# Fitting a nanobody to a Desulfosarcina dehydratase

A phenylalanine on a loop of hydroxymyristoyl-ACP dehydratase from Desulfosarcina marks this binding site, with four side chains of the starting nanobody gathered around it.

Target sequence: MWYEMKIRTMPDSTDRVAEATIAPDSPWFDGHFPNQPVLPGIAQLEMVFDLIRRYASRPLRIAEVSRVRFKRMIVPEDRVTIVATPRPANANVYTFRLEKADGLVTTGTMTVETTTEETDN

Starting nanobody: QVKLEESGGGLVQAGGSLRLSCAASGRTSSIDTMGWFRQTPGKERELVAAIELLFNRPHYADSVKGRFTISRDNAKSTVYLQMNSLKPEDTAVYYCAAFRLRVKQWYWGPGTQVTVSS

Predicted starting complex, target first:
């Protein structure tokens, strides 16, 4: 199992919020790094994208990721909160952050777009 | 196939500096992370520093934080390790390594000796 995600309902906000945990046997930790497991940056982006696309009515793809800053590591069994907020001027652009109990983990901006065909890579 | 060639090792006095280089050649487009591990006789290889290539995200072992800096040259598929404030306990064979996340496999260079005299 790669990870588990649980959506948190936010009735007073445009934020999309989820809780995620990544088990020690997650394939993301294989080889990254020996005796020092750290969740890869790309895995964090996949979790953000999974949150964003959860309620999409059409297939999405990542068009751009920018302004990514990694501040803390995610290690096995960390509980991580993922927050994605659509920009008012362009709902395809999301600011995002990942947090855990001791603080901010990662921030960035993710732009998504509707796919025109069956490209699901 | 990925080939890694290290350079820059040698003998240096404590407190000194060395810069290691690693050039990757071959099928480099699928490499996700490059970095450096080190090994002393009788011990397992340990991570020193790694850089995730997509966003140049560095990782450091606690024992080298603040002293070592990993960086890369995107145009040349080359990764550098600047080692400052060297200590005798940094003495080891340093291996350049490349990781492909898709297949969970590390590729290793031949290693370069770093010796720090007191």
């Amino acid at each position: 199992m790669w990870y588990e995600m649980k959506i948190r309902t936010m009735p007073d906000s445009t934020d999309r919020v989820a809780e995620a945990t990544i088990a020690p046997d997650s394939p993301w930790f294989d080889g990254h790094f020996p005796n020092q497991p750290v969740l890869p940056g790309i895995a964090q982006l996949e979790m953000v994208f999974d949150l964003i696309r959860r309620y999409a009515s059409r297939p999405l793809r990542i068009a751009e990721v920018s302004r990514v800053r990694f501040k803390r590591m995610i290690v096995p069994e960390d509980r991580v909160t993922i927050v994605a907020t659509p920009r008012p001027a362009n709902a395809n652009v999301y600011t995002f952050r990942l947090e855990k109990a001791d603080g901010l983990v990662t921030t960035g901006t993710m732009t998504v777009e509707t796919t025109t065909e069956e490209t699901d890579n | 196939q990925v080939k890694l060639e290290e350079s820059g090792g040698g003998l240096v006095q404590a407190g000194g500096s060395l810069r290691l280089s690693c050039a990757a050649s071959g099928r480099t487009s699928s490499i996700d992370t490059m970095g450096w591990f080190r090994q002393t006789p009788g011990k397992e290889r340990e991570l020193v520093a790694a850089i995730e290539l997509l966003f140049n995200r560095p990782h450091y072992a606690d024992s080298v934080k603040g002293r070592f800096t990993i960086s890369r040259d995107n145009a040349k598929s080359t990764v550098y390790l600047q080692m400052n404030s060297l200590k005798p306990e940094d003495t080891a064979v340093y291996y350049c390594a490349a990781f492909r996340l898709r297949v969970k496999q590390w590729y290793w260079g031949p290693g370069t000796q770093v010796t720090v005299s007191s």

That residue is the target's Phe33. Numbering runs sequentially along each chain and follows no antibody scheme. All structures and binding outcomes here are computed, and none has been tested by experiment. Each mutant is built on and compared with the current lead, initially the starting nanobody.

## K104N

Lys104 in the binder's CDR3 rests against target Pro27 and Asp30. What is the call on K104N: keep, cut or indifferent?

Indifferent; predicted binding is about flat, and Lys104 stays. Asparagine hydrogen-bonds to target Asp30, perhaps making up for the lost packing.

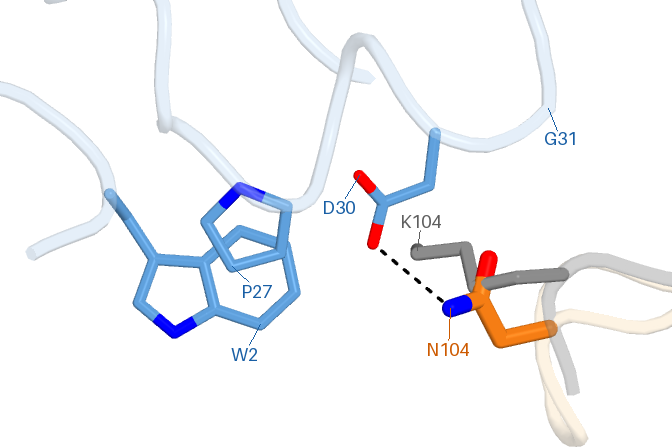
K104N, with the old side chain gray, the new one orange, and target Trp2, Pro27, Asp30 and Gly31 blue. These views use one predicted model apiece and draw its polar contacts as dashes; the description keeps to bonds found in a majority of the models.

## L54M/F99D

Leu54 in CDR2 grazes target Ile42 and Leu45, while Phe99 in CDR3 lies against target Gly31 and His32. Gain, loss or no change from L54M/F99D?

A predicted gain, and both are carried forward. Met54 packs against target Leu45, Asp99 only brushes target Gly31, and binder Leu101 meets target His32. Nonpolar packing may improve, though neither substitution can be credited alone.

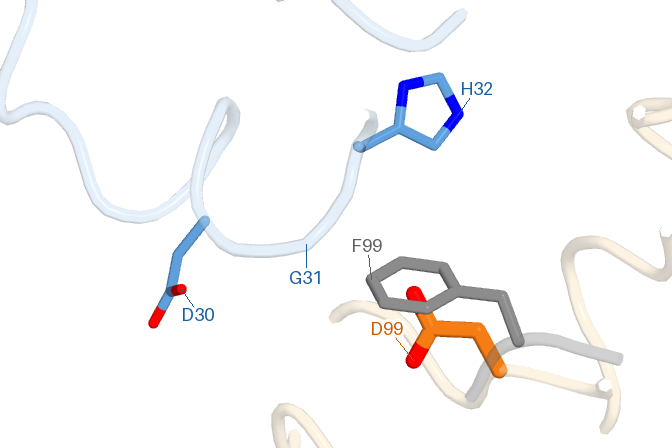
F99D beside target Asp30, Gly31 and His32.

## T33S/R57K

Thr33 in CDR1 touches target Phe33; Arg57 in CDR2 hydrogen-bonds to the target's Leu39 backbone and leans on its Phe70. Does T33S/R57K tend to improve or spoil binding?

It is predicted to spoil it badly, and the pair is dropped. No reliable bound arrangement emerges, so contacts cannot assign the blame.

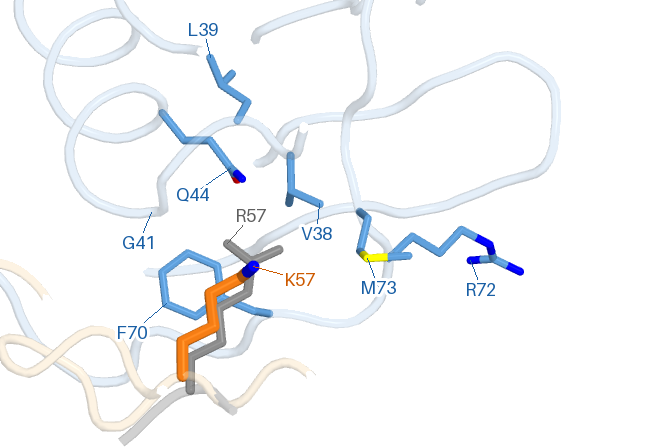
R57K near target Val38, Leu39 and Phe70.

## W106Y

Trp106 in CDR3 sits against target Gly31. Could W106Y cost the binder some of its grip?

No, the modelled grip tightens, making this the current lead. Tyr106 keeps that contact and hydrogen-bonds to the backbone of target Asp30, which also gains a salt bridge with binder Lys104. A smaller, more polar side chain probably suits this loop.

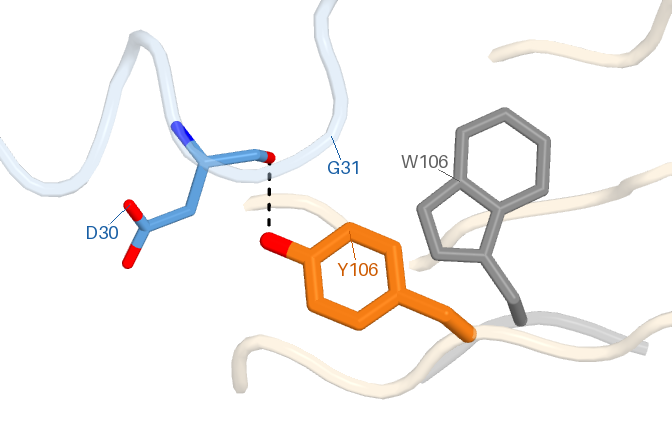
W106Y beside target Asp30 and Gly31.

## D32T/H59R

Asp32 in CDR1 contacts target Ile42, and His59 in CDR2 contacts target Phe33 and Val38. Does D32T/H59R bind less or more avidly than the current lead?

Far less avidly, by prediction, so neither is kept. The binder cannot be placed with confidence, leaving the cause unresolved.

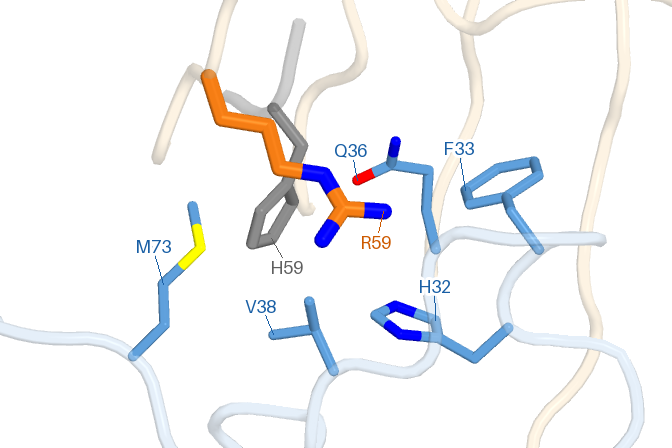
H59R near target Phe33, Val38 and Met73.

## F55V

Phe55 in CDR2 nestles among target Gly41, Ile42, Leu45, Val68 and Phe70. Keep F55V, cut it, or call it indifferent?

Cut; predicted binding worsens sharply. Of those partners, valine reaches only Phe70. It is nonpolar too, but apparently too small to fill this hydrophobic patch.

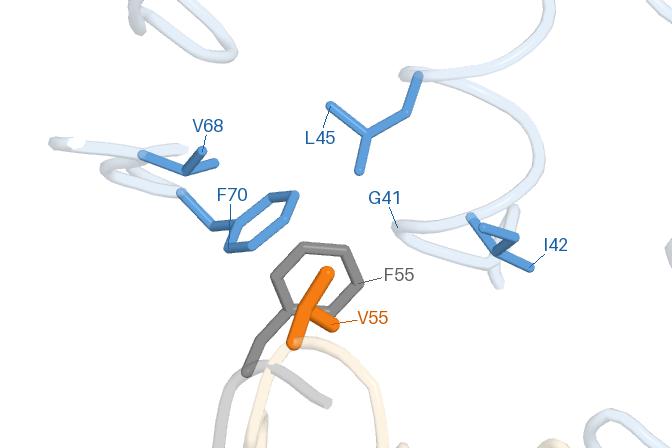
F55V among target Gly41, Ile42, Leu45, Val68 and Phe70.

## Y106D

Binder Tyr106 hydrogen-bonds to the target's Asp30 backbone and touches its Gly31. Does Y106D bring a gain, a loss or no change?

Essentially no predicted change, and tyrosine stays. Aspartate makes no lasting target contact, which suggests that the tyrosine's contacts are dispensable when a polar residue replaces it.

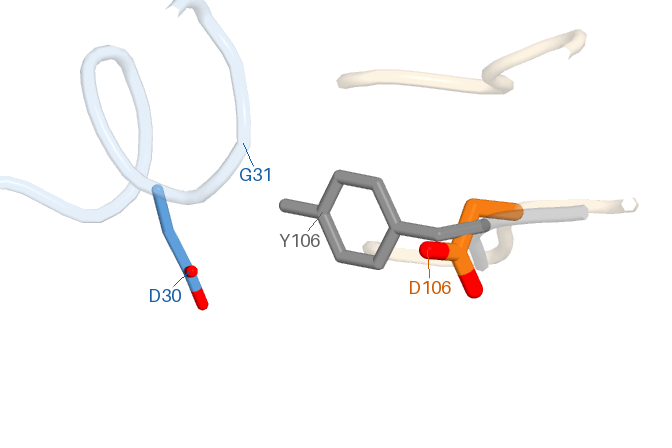
Y106D beside target Asp30 and Gly31.

## R102G

Arg102 in CDR3 lies against target Trp28 and forms a salt bridge with target Glu46. Is R102G likely to improve binding or spoil it?

It is expected to spoil it, so arginine remains. Glycine loses both contacts, and binder Leu101 lets go of target Ile42. The long, charged side chain probably helps anchor CDR3.

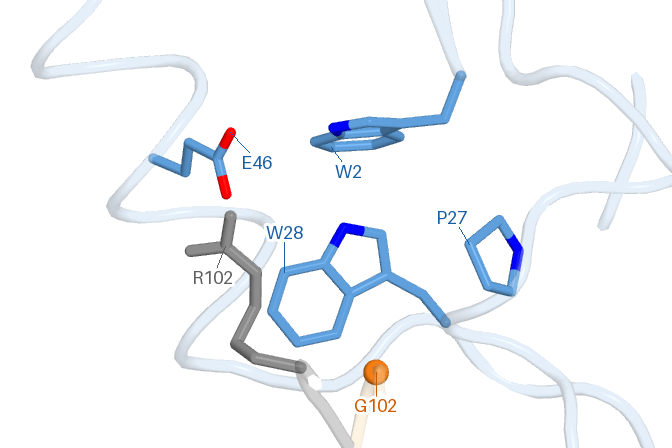
R102G near target Trp2, Pro27, Trp28 and Glu46.

## T33V

Binder Thr33 touches target His32 and Phe33, hydrogen-bonding to the histidine. Could T33V loosen the binder's hold?

No, the predicted hold stays much as before, and the current lead stands. Valine retains only the contact with target Phe33, so threonine's hydroxyl seems to add little.

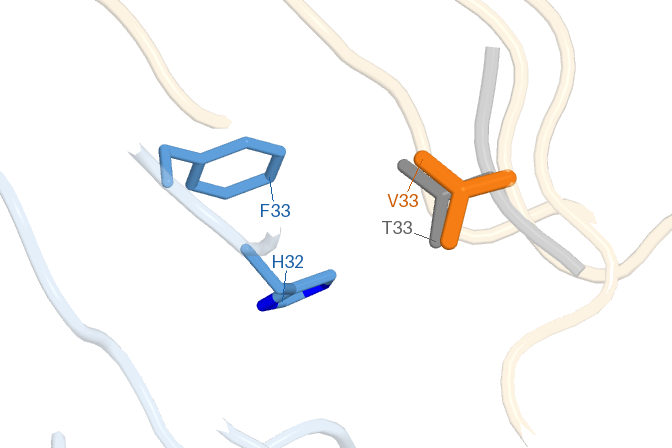
T33V beside target His32 and Phe33.

## T33S/R57E

Binder Thr33 engages target His32 and Phe33, while binder Arg57 holds the target's Leu39 backbone and Phe70. Would T33S/R57E bind less or more avidly than the current lead?

Much less avidly, the prediction says, and it is discarded. No dependable complex forms in the model. Glutamate cannot donate arginine's hydrogen bond, a plausible cause, though the serine may contribute.

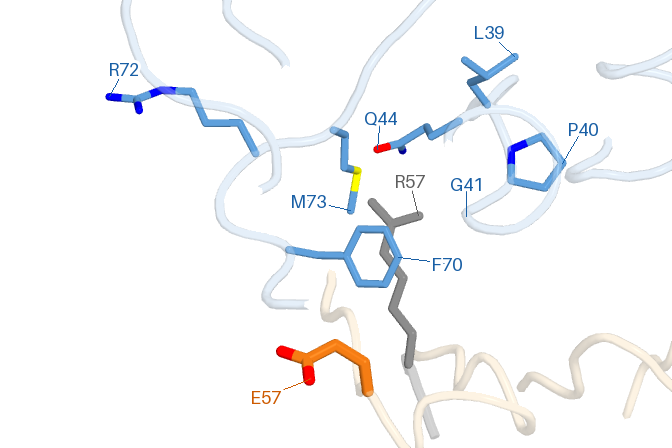
R57E near target Leu39, Phe70 and Arg72.

## R57S

Here binder Arg57, partner of the target's Leu39 backbone and Phe70, changes alone. What is the verdict on R57S: keep, cut or indifferent?

Cut; computed binding falls steeply, with no trustworthy placement of the binder. Arginine's reach and hydrogen-bonding tip appear important, which could also account for the lysine and glutamate double mutants.

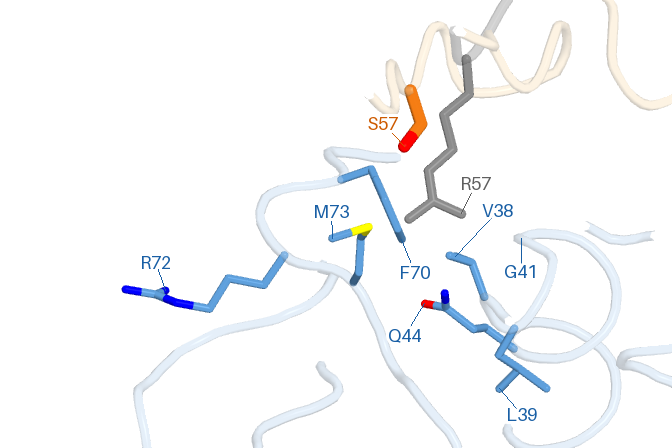
R57S near target Val38, Leu39 and Phe70.

## V103L

Val103 in CDR3 has no persistent contact with the target. Gain, loss or no change from V103L?

A predicted gain, and leucine joins the current lead. It makes no stable target contact either. Binder Arg102 now reaches target Trp2, while a few interactions disappear, including binder Lys104's salt bridge. The loop may shift, but the contacts do not clearly explain the gain.

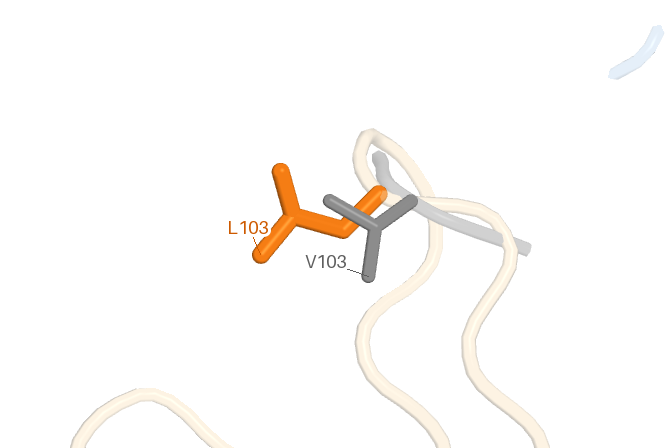
V103L, with no target residue near enough to be drawn.

## D32S

Binder Asp32 rests on target Ile42. Would you expect D32S to improve or spoil binding?

It spoils predicted binding, so aspartate stays. Serine only skims that isoleucine, and the backbone of binder Tyr60 loses its hydrogen bond to target Gln36. The shorter side chain may cost more than contacts gained elsewhere repay.

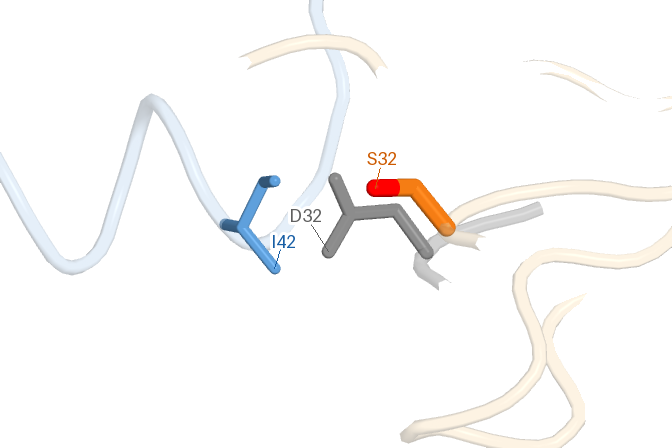
D32S beside target Ile42.

## H59L

Binder His59 sits against target Phe33 and Val38. Could H59L cost some grip?

Yes, the modelled grip loosens, and histidine is retained. Leucine keeps target Phe33 and trades Val38 for Met73, but binder Arg57 and Tyr60 lose their hydrogen bonds to the target. Histidine may help align this stretch of the binder.

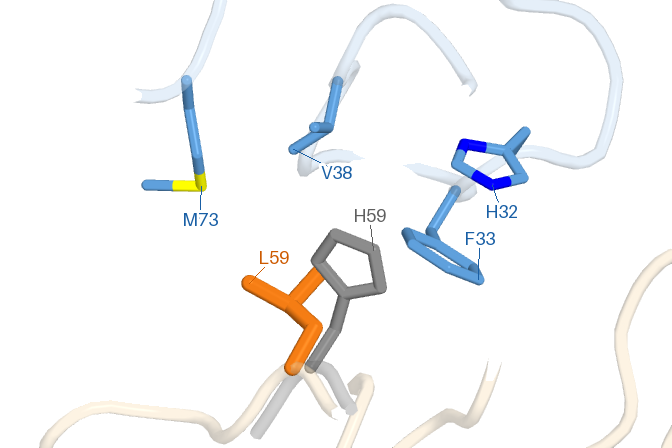
H59L among target His32, Phe33, Val38 and Met73.

## Y106H

Binder Tyr106 now lies against target Asp30 and bonds to its backbone. Does Y106H bind less or more avidly than the current lead?

About equally avidly, as computed, so tyrosine stays. Histidine keeps the packing without the hydrogen bond, again suggesting that various polar residues can serve here.

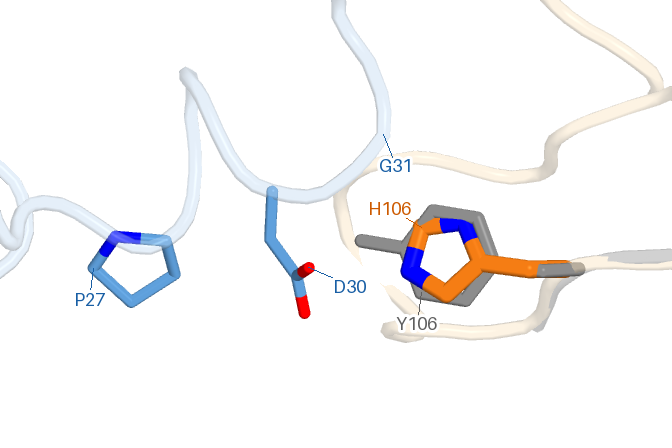
Y106H near target Pro27, Asp30 and Gly31.

## L101Y

Leu101 in CDR3 fits among target Trp28, His32, Pro40 and Ile42. Is L101Y one to keep, one to cut, or indifferent?

One to cut; predicted binding is far worse. Tyrosine hydrogen-bonds to the target's Ala43 backbone but leaves its His32, and binder Asp32, Tyr60 and Arg102 each lose contacts. The larger ring probably pushes the surrounding interface out of register.

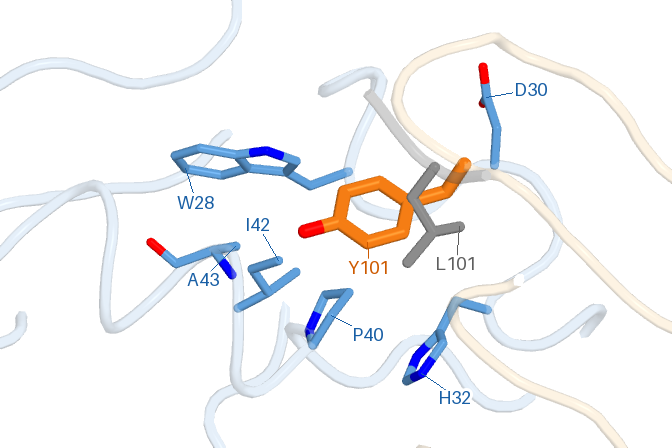
L101Y among target Trp28, His32, Pro40, Ile42 and Ala43.

## R102Y/Y106N

Binder Arg102 touches target Trp2 and Trp28 and pairs with target Glu46; binder Tyr106 holds target Asp30. Is R102Y/Y106N a gain, a loss or no change?

A predicted loss, and both are dropped. Tyr102 touches both tryptophans and target Ile42, and hydrogen-bonds to target Trp28 and Glu46, while Asn106 merely grazes target Gly31. Neutral hydrogen bonds may not replace the salt bridge, but the two substitutions' effects cannot be separated.

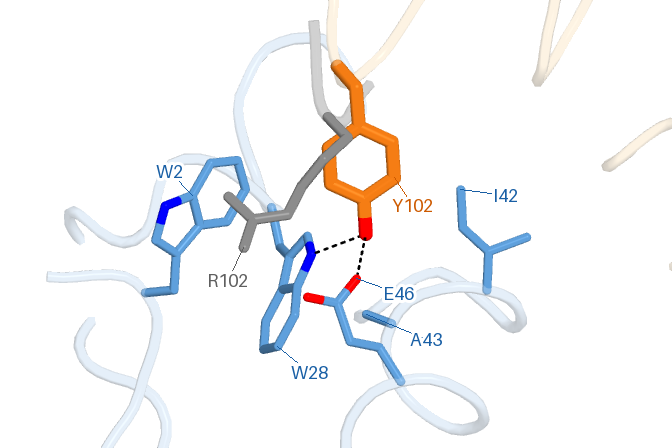
R102Y among target Trp2, Trp28, Ile42 and Glu46.

## Y106F

Binder Tyr106 meets target Asp30 through packing and a hydrogen bond to its backbone. Does Y106F, which removes only the hydroxyl, tend to improve or spoil binding?

It is predicted to spoil it severely, so tyrosine remains. Phenylalanine contacts target Gly31 instead, and binder Arg102 loses target Trp2 and the Glu46 salt bridge. Since aspartate and histidine manage without the hydrogen bond, the likelier problem is a wholly nonpolar ring unsettling CDR3.

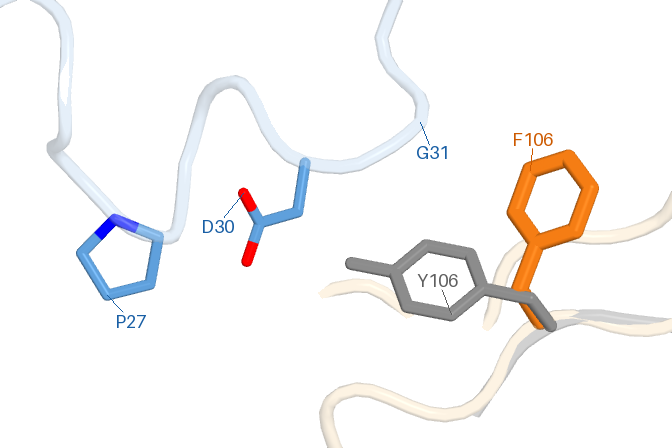
Y106F near target Pro27, Asp30 and Gly31.

## What does this target want from a binder?

The best design overall carries L54M/F99D/V103L/W106Y. Its interface is modelled with confidence, and it is predicted to bind far better than the starting nanobody.

Final sequence: QVKLEESGGGLVQAGGSLRLSCAASGRTSSIDTMGWFRQTPGKERELVAAIELMFNRPHYADSVKGRFTISRDNAKSTVYLQMNSLKPEDTAVYYCAADRLRLKQYYWGPGTQVTVSS

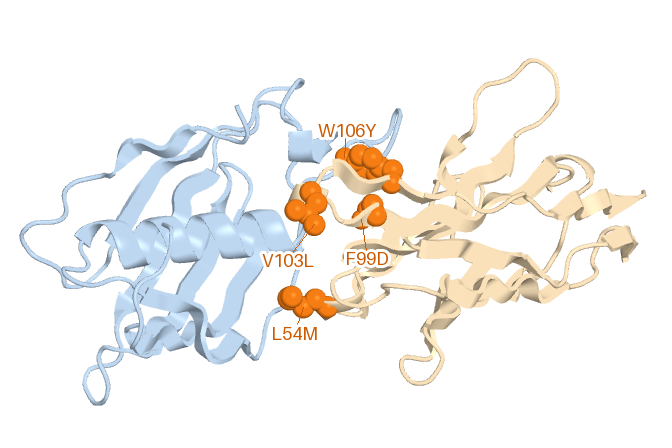
The final complex, with the target pale blue, the binder pale orange, and side chains that differ from the start as orange spheres.

In CDR2, the predictions favor a large hydrophobic ring at 55 for the patch around target Leu45 and Phe70, arginine at 57 to reach the target's Leu39 backbone, and histidine at 59 against target Phe33 and Val38. In CDR3, they favor leucine at 101 beside target Pro40 and Ile42, arginine at 102 for target Trp28 and Glu46, and a side chain with a polar group at 106. In CDR1, aspartate fares better than serine at 32.

Binder Met54 and Asp99 are favored as a pair, and Leu103 helps despite lacking a steady target contact. There is latitude for valine at binder position 33 and asparagine at 104.

The predictions argue against shrinking binder residues 55, 57 or 102, enlarging 101 to tyrosine, or placing leucine at 59 or phenylalanine at 106. They also suggest judging any new hydrogen bond by what the rest of the interface gives up to make it.